Side-chain changes in a nanobody modelled against Mediator subunit 31

The target is subunit 31 of Mediator, the coactivator complex of RNA polymerase II, from a leotiomyceta fungus. The site is mostly helical, with a nonpolar and aromatic surface bordered by charged and polar side chains.

Target sequence: MTTTTTPTRFELELEFVSMLASPTYLSYLASTKILQQPQFVAYLDYLQYWTRPPYVQYLVYPVATLHVLELLQREDFRKDILNPQVVSKLAEELLEGSKRRS

Starting nanobody: EVQLVESGGGLVQAGGSLRLSCAASGFTVSDYVMTWYRQAPGKEREWVAAILPDGKTYYADSVKGRFTISRDNSKNTVYLQMNSLKPEDTAVYYCNVLLVLRGYGLADYWGQGTQVTVSS

Predicted starting complex, target first:
């Protein structure tokens, strides 16, 4: 593929919000300094619109995704996921949540 | 190429006003969170204000009611209107964008800053 298209804001934000349900991605975020930056906190607040129709309808894992998005609003959670043990525990909870659908 | 160029700084008397501009290229300012930071000599960089894609604005407590962040999408430029300036507002002011990148998350970019000096 030699041609790329510029993604829209909607497409980029959908991708980012969806990645929040990924423990690997959360570990990446925890490894950076961005979790404590006020611009990131403001961005998370702005992203709360994904909780409402029609936006919530595009989420593949809405319960897990919105749960993590809500937790990230909390300063104590943003500090807690700097600890790899906390991220591992969250990963187990998200995996168990996806298995319960049967 | 992402570029942020701040302008509008200068020397002003306490109680005065200044408007800072941040001209952006390489991205659309209304698609991302745009932020003003400042750094006084010997201090850590301090967040000042942010404007989000939906137009919602946020301010540090120290500047609420005195500073207003805005943007002009036709000029791809973000502004910081600073009123009732105090000597404590003396700092280099930086424009910042938080870009959303495919696959690997977020990256922030900074301008080179513009000096604001408030004399008593």
């Amino acid at each position: 593929m030699t041609t790329t298209t510029t993604p829209t804001r909607f497409e980029l934000e959908l991708e980012f919000v969806s990645m929040l349900a990924s423990p690997t991605y959360l570990s990446y975020l925890a490894s950076t300094k961005i979790l404590q930056q006020p611009q990131f906190v403001a961005y998370l607040d702005y992203l709360q619109y994904w909780t409402r129709p029609p936006y919530v309808q595009y989420l593949v894992y809405p319960v897990a995704t919105l749960h993590v998005l809500e937790l990230l609003q909390r300063e104590d959670f943003r500090k807690d996921i700097l600890n790899p043990q906390v991220v591992s525990k969250l990963a187990e909870e998200l995996l168990e949540g996806s298995k319960r659908r049967s | 190429e992402v570029q942020l160029v701040e302008s509008g700084g200068g020397l002003v008397q306490a109680g005065g006003s200044l408007r800072l501009s941040c001209a952006a290229s390489g991205f659309t300012v209304s698609d991302y969170v745009m932020t003003w930071y400042r750094q006084a000599p010997g201090k850590e960089r301090e967040w000042v204000a942010a404007i989000l894609p939906d137009g919602k604005t946020y301010y540090a407590d120290s500047v609420k009611g005195r500073f207003t962040i805005s943007r002009d999408n036709s000029k791809n430029t973000v502004y910081l209107q600073m009123n009732s300036l105090k000597p404590e507002d003396t700092a280099v002011y930086y424009c910042n964008v938080l870009l959303v990148l495919r696959g690997y998350g977020l990256a922030d970019y900074w301008g080179q800053g513009t000096q604001v000096t408030v004399s008593s």

Numbering is sequential along each chain and follows no antibody scheme. All structures and outcomes here are computed predictions, and none has been checked by measurement.

Initially, the binder's CDR1 meets target Arg9, Leu12, Gln39 and Tyr43. CDR2 covers target Ala42, Asp45 and Tyr46, while CDR3 reaches target Leu12, Glu15, Phe16, Phe40 and Tyr43. Each variant changes the binder and is compared with the incumbent, the best design up to that point.

The variant p.Asp54Glu + p.Leu98Val is a far poorer predicted binder than the starting design. In the incumbent, Asp54 of CDR2 rests against target Tyr46, and Leu98 of CDR3 against target Tyr43. The variant cannot be placed reliably on the target, so the effects of lengthening one side chain and shortening the other remain unresolved.

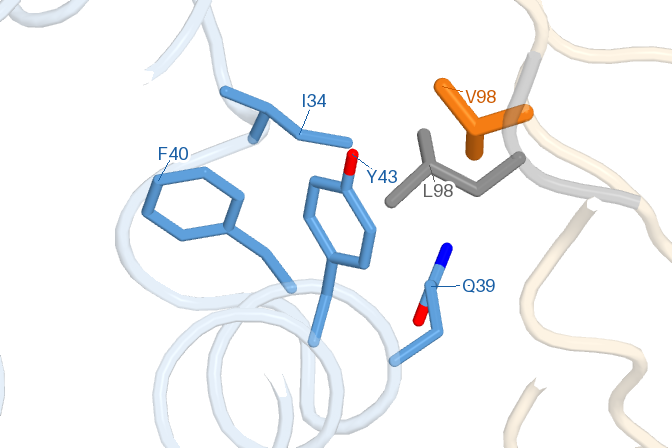
The p.Leu98Val change, overlaid on the earlier pose near target Ile34, Gln39, Phe40 and Tyr43, with the old side chain gray, the new one orange and target residues blue. Only one of the repeated predictions is pictured each time, with dashes for its possible hydrogen bonds; some don't hold up in repeat predictions, and the text doesn't count them.

With p.Tyr32His + p.Tyr58Lys, the nanobody is a far better predicted binder. In CDR2, Lys58 keeps the tyrosine's contact with target Ala42 and replaces its hydrogen bond to target Asp45 with a salt bridge, a plausible gain beside an acid. In CDR1, His32 gives up the contact with target Leu12. Elsewhere, binder Tyr104 settles against target Glu15, Met19 and Tyr25. Both changes are carried forward, although this comparison cannot divide the credit.

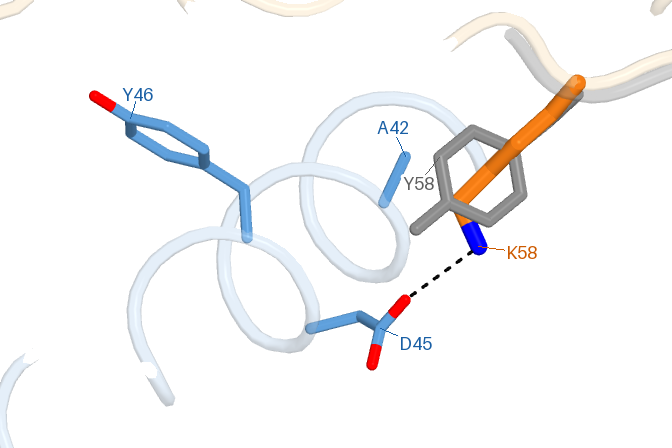
The p.Tyr58Lys change with target Ala42, Asp45 and Tyr46.

In CDR3, p.Tyr104Phe gives a comparable predicted binder and is not retained. The ring loses contact with target Glu15 but stays against target Met19 and Tyr25, and the backbone hydrogen bond to the latter persists. The hydroxyl appears dispensable.

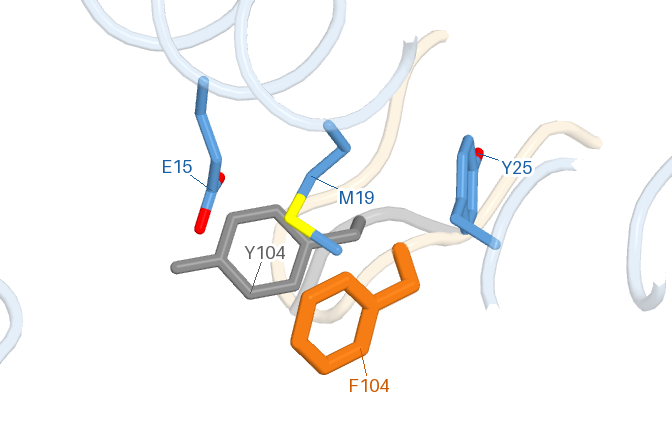
The p.Tyr104Phe change with target Glu15, Met19 and Tyr25.

The reversion p.His32Tyr yields a poorer predicted binder. His32 has no persistent contact with the target, and the restored tyrosine only grazes target Leu12, while binder Leu106 gains target Ile34. Histidine therefore contributes in this background, for reasons the contacts do not reveal.

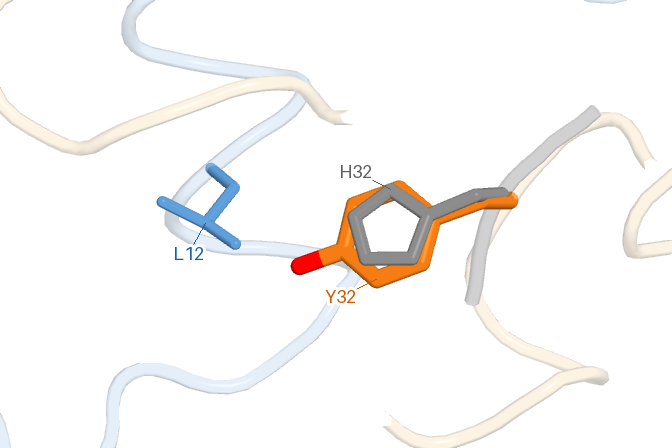
The p.His32Tyr change with target Leu12.

Combining p.Pro53Trp + p.Asp54His produces a far poorer predicted binder. Both original CDR2 residues touch target Tyr46, and Pro53 also meets target Arg9 through packing and a backbone hydrogen bond. No dependable pose emerges for the variant, perhaps because the larger rings crowd this turn.

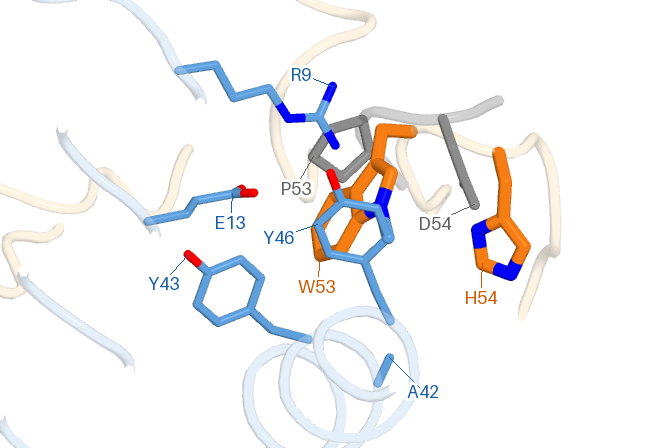
The p.Pro53Trp + p.Asp54His changes with target Arg9, Glu13, Ala42, Tyr43 and Tyr46.

The p.Tyr104Gly variant is a better predicted binder and becomes the incumbent. Glycine forfeits the ring's packing against target Glu15, Met19 and Tyr25 but preserves the backbone hydrogen bond to that tyrosine, and binder Leu106 now reaches target Ile34. A more flexible CDR3 may seat itself more easily, outweighing the lost surface.

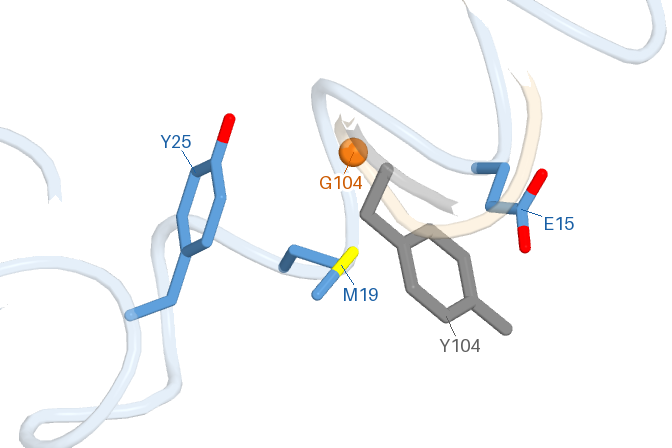
The p.Tyr104Gly change with target Glu15, Met19 and Tyr25.

On either side of that glycine, p.Gly103Ala + p.Gly105Arg leaves predicted binding essentially unchanged. Ala103 maintains the backbone hydrogen bond to target Glu15, and neither residue at position 105 engages the target consistently. The pair is tolerated but not adopted.

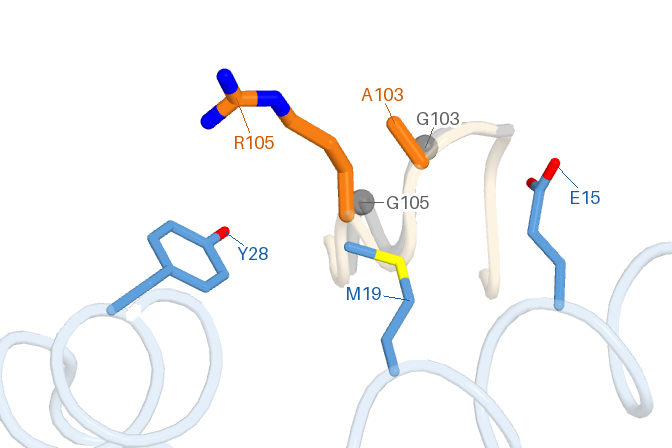
The p.Gly103Ala + p.Gly105Arg changes with target Glu15, Met19 and Tyr28.

Introducing p.Asp54Asn + p.Gly104Phe makes a poorer predicted binder. Asn54 still touches target Tyr46, and Phe104 restores ring packing against target Glu15, Met19 and Tyr25. However, binder Gly103 loses its hydrogen bond to target Glu15, and binder Leu106 leaves target Ile34. This fits the earlier preference for glycine, though Asn54 may share the cost.

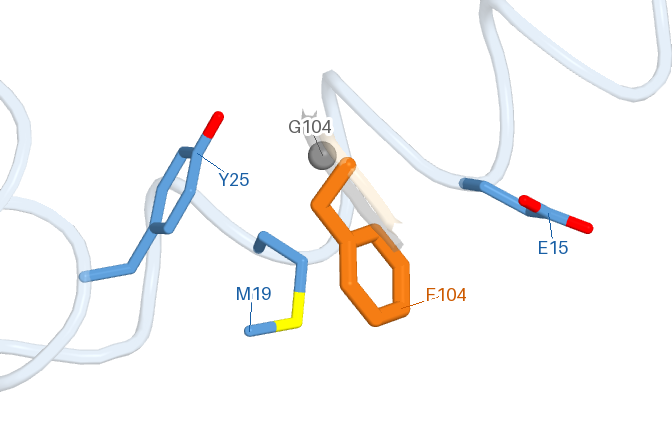
The p.Gly104Phe change with target Glu15, Met19 and Tyr25.

The single change p.Pro53Ile results in a poorer predicted binder. Isoleucine keeps the packing against target Arg9 and Tyr46 and adds target Tyr43. The backbone hydrogen bonds from binder positions 30 and 53 to target Arg9 disappear, although binder Asp31 gains a salt bridge to it. Proline may hold the turn in a shape that suits this arginine.

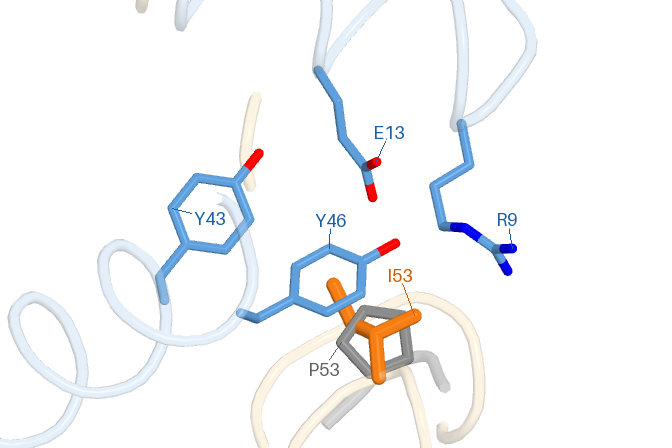
The p.Pro53Ile change with target Arg9, Glu13, Tyr43 and Tyr46.

For p.Asp54Val + p.Val100Tyr, the result is a far poorer predicted binder. Val54 stays against target Tyr46. In CDR3, Val100 lay between target Leu12 and Tyr43; the tyrosine keeps the former, loses the latter, and extends to target Phe16 and Glu15, hydrogen bonding to the acid. The ring may be too large for the valine's place, but its effect cannot be separated from losing Asp54.

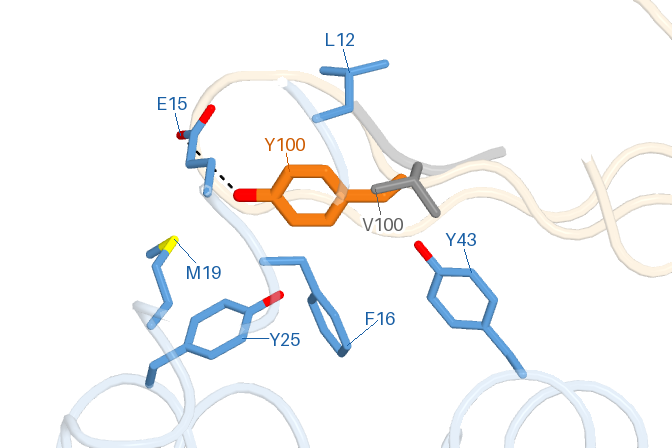
The p.Val100Tyr change with target Leu12, Glu15, Phe16, Met19, Tyr25 and Tyr43.

The p.Leu98Met variant is an equivalent predicted binder, and the incumbent stands. Methionine, like leucine, nestles against target Gln39, Phe40 and Tyr43. This largely aromatic patch appears to accept either medium-sized nonpolar chain.

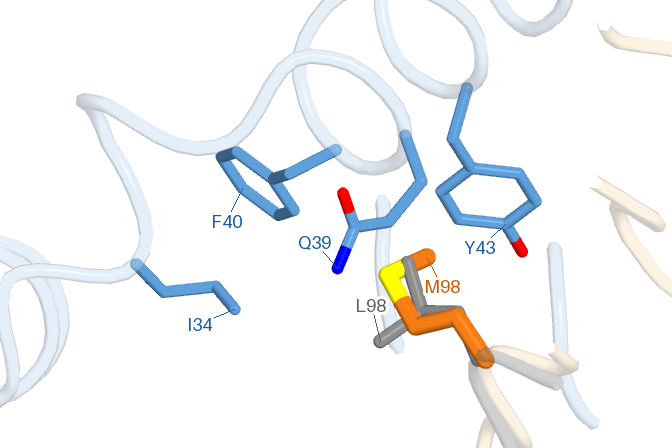
The p.Leu98Met change with target Ile34, Gln39, Phe40 and Tyr43.

In CDR1, p.Ser30Glu gives neither a better nor a poorer predicted binder. The backbone hydrogen bond to target Arg9 gives way to a glancing contact, and the added acid forms no salt bridge. Ser30 stays.

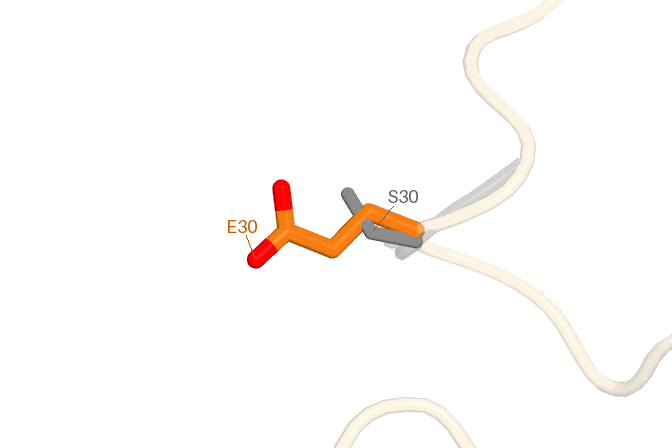
The p.Ser30Glu change, with no target residue near enough to draw.

Predicted binding is also about level with p.Ser30Tyr + p.Leu101Phe, which is set aside. Tyr30 preserves the backbone hydrogen bond to target Arg9, and Phe101 in CDR3 merely brushes target Leu12 and Glu15, as leucine did. Both side chains seem peripheral.

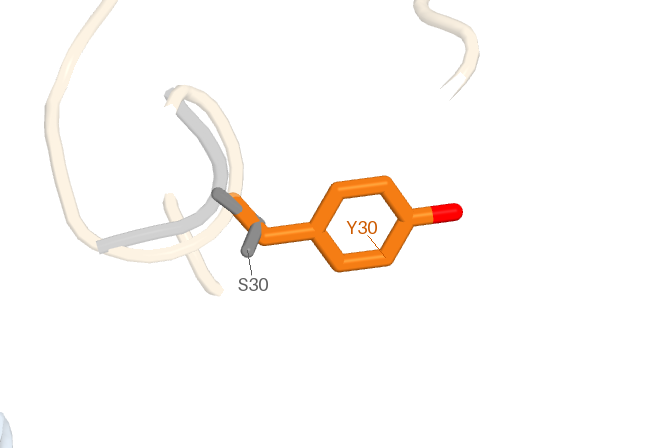
The p.Ser30Tyr change, with no target residue close enough to show.

A poorer predicted binder results from p.Gly104Leu. The backbone hydrogen bond to target Tyr25 is lost, and leucine only skims that residue and target Tyr28. An aliphatic side chain thus appears to suit this loop position less well than glycine, as the aromatic ones did.

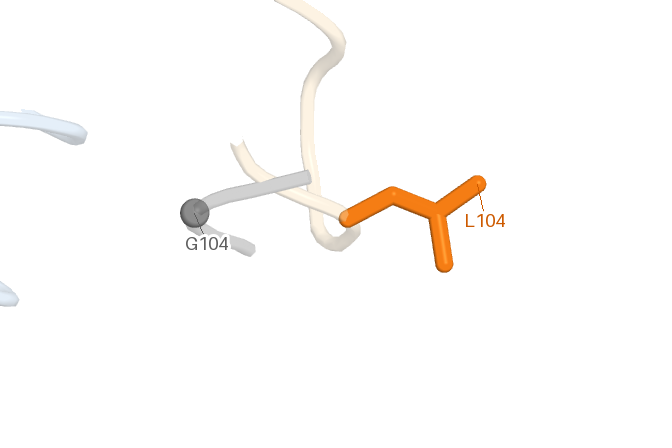
The p.Gly104Leu change, with the old binder overlaid on the new pose and no target residue within drawing range.

With p.Thr35Lys at the end of CDR1, the design is a far poorer predicted binder. Threonine made only slight contact with target Gln39. Lysine presses against it, binder Tyr37 loses its packing there, and binder Lys56 and Lys58 both lose their salt bridges to target Asp45. The long, charged chain probably shifts the binder, and new contacts elsewhere do not compensate.

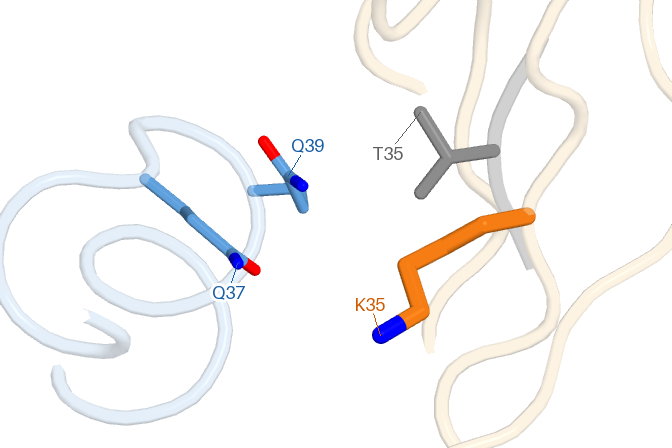
The p.Thr35Lys change with target Gln37 and Gln39.

The p.Asp31Glu variant is much the same as a predicted binder and is not kept. The longer CDR1 acid makes weaker contact with target Arg9, and binder Ser30 loses its backbone hydrogen bond to it. This edge of the interface seems forgiving.

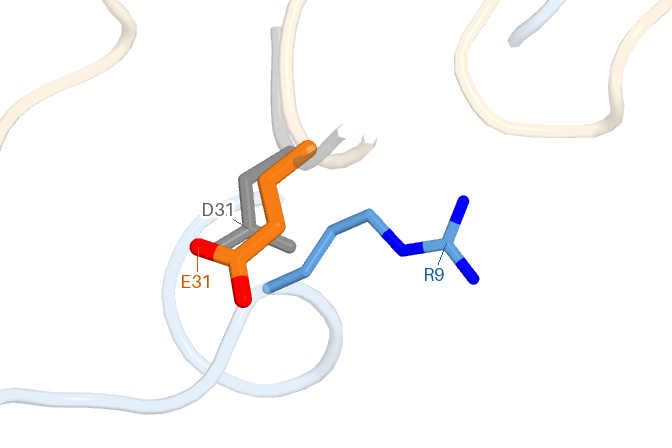
The p.Asp31Glu change with target Arg9.

Making p.Val100Lys gives a poorer predicted binder. Lysine retains target Tyr43 but loses target Leu12. The salt bridge from binder Lys56 to target Asp45 and the hydrogen bond from binder Asp108 to target Gln39 also break. A charged chain is probably ill suited to this nonpolar spot.

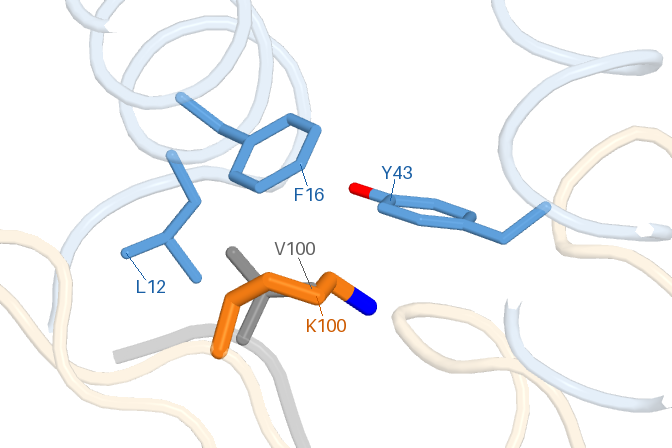
The p.Val100Lys change with target Leu12, Phe16 and Tyr43.

The pair p.Leu52Tyr + p.Lys58Asp is a far poorer predicted binder. In CDR2, Tyr52 keeps the leucine's contacts with target Ala42 and Tyr46, whereas Asp58 loses both target Ala42 and the salt bridge to target Asp45. Repulsion between the acids is a plausible cause, though a cost from the tyrosine cannot be excluded.

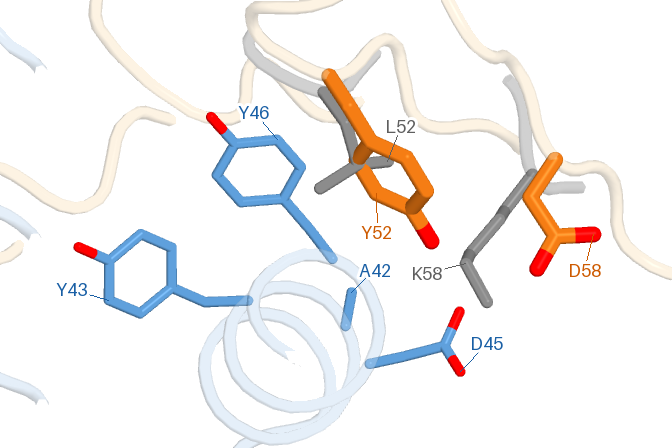
The p.Leu52Tyr + p.Lys58Asp changes with target Ala42, Tyr43, Asp45 and Tyr46.

The best design overall carries p.Tyr32His + p.Tyr58Lys + p.Tyr104Gly. It is a far better predicted binder than the starting nanobody, and its interface is modelled with confidence.

Final nanobody: EVQLVESGGGLVQAGGSLRLSCAASGFTVSDHVMTWYRQAPGKEREWVAAILPDGKTKYADSVKGRFTISRDNSKNTVYLQMNSLKPEDTAVYYCNVLLVLRGGGLADYWGQGTQVTVSS

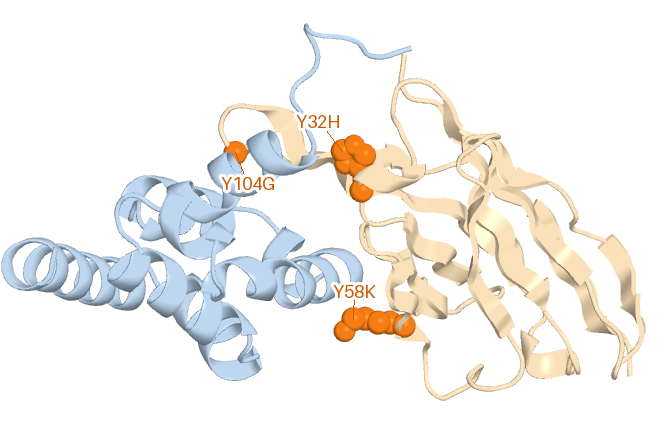
The final complex, with the target pale blue, the binder pale orange and side chains that differ from the start as orange spheres.

The predictions favor a binder that covers target Leu12, Phe16, Ile34, Phe40 and Tyr43 with moderately sized nonpolar side chains: leucine or methionine at 98, valine at 100 and leucine at 106. Target Asp45 is matched by binder Lys56 and Lys58, and target Gln39 by hydrogen bonds from binder Tyr37 and Asp108. Binder Leu52, Pro53 and Asp54 cover target Tyr46, with the proline also engaging target Arg9. CDR3 binds target Glu15 and Tyr25 through its backbone, with glycine preferred at 104. Histidine is favored over tyrosine at 32, while binder positions 30, 31, 101, 103 and 105 tolerate the changes tried without gain.

The predictions disfavor lysine at 35 or 100, isoleucine at 53 and bulky side chains at 104. An acid at 58, tyrosine at 100 and replacements of Asp54 also warrant caution, although each was tested only alongside another change. Against this target, added contact area alone does not make a better predicted binder.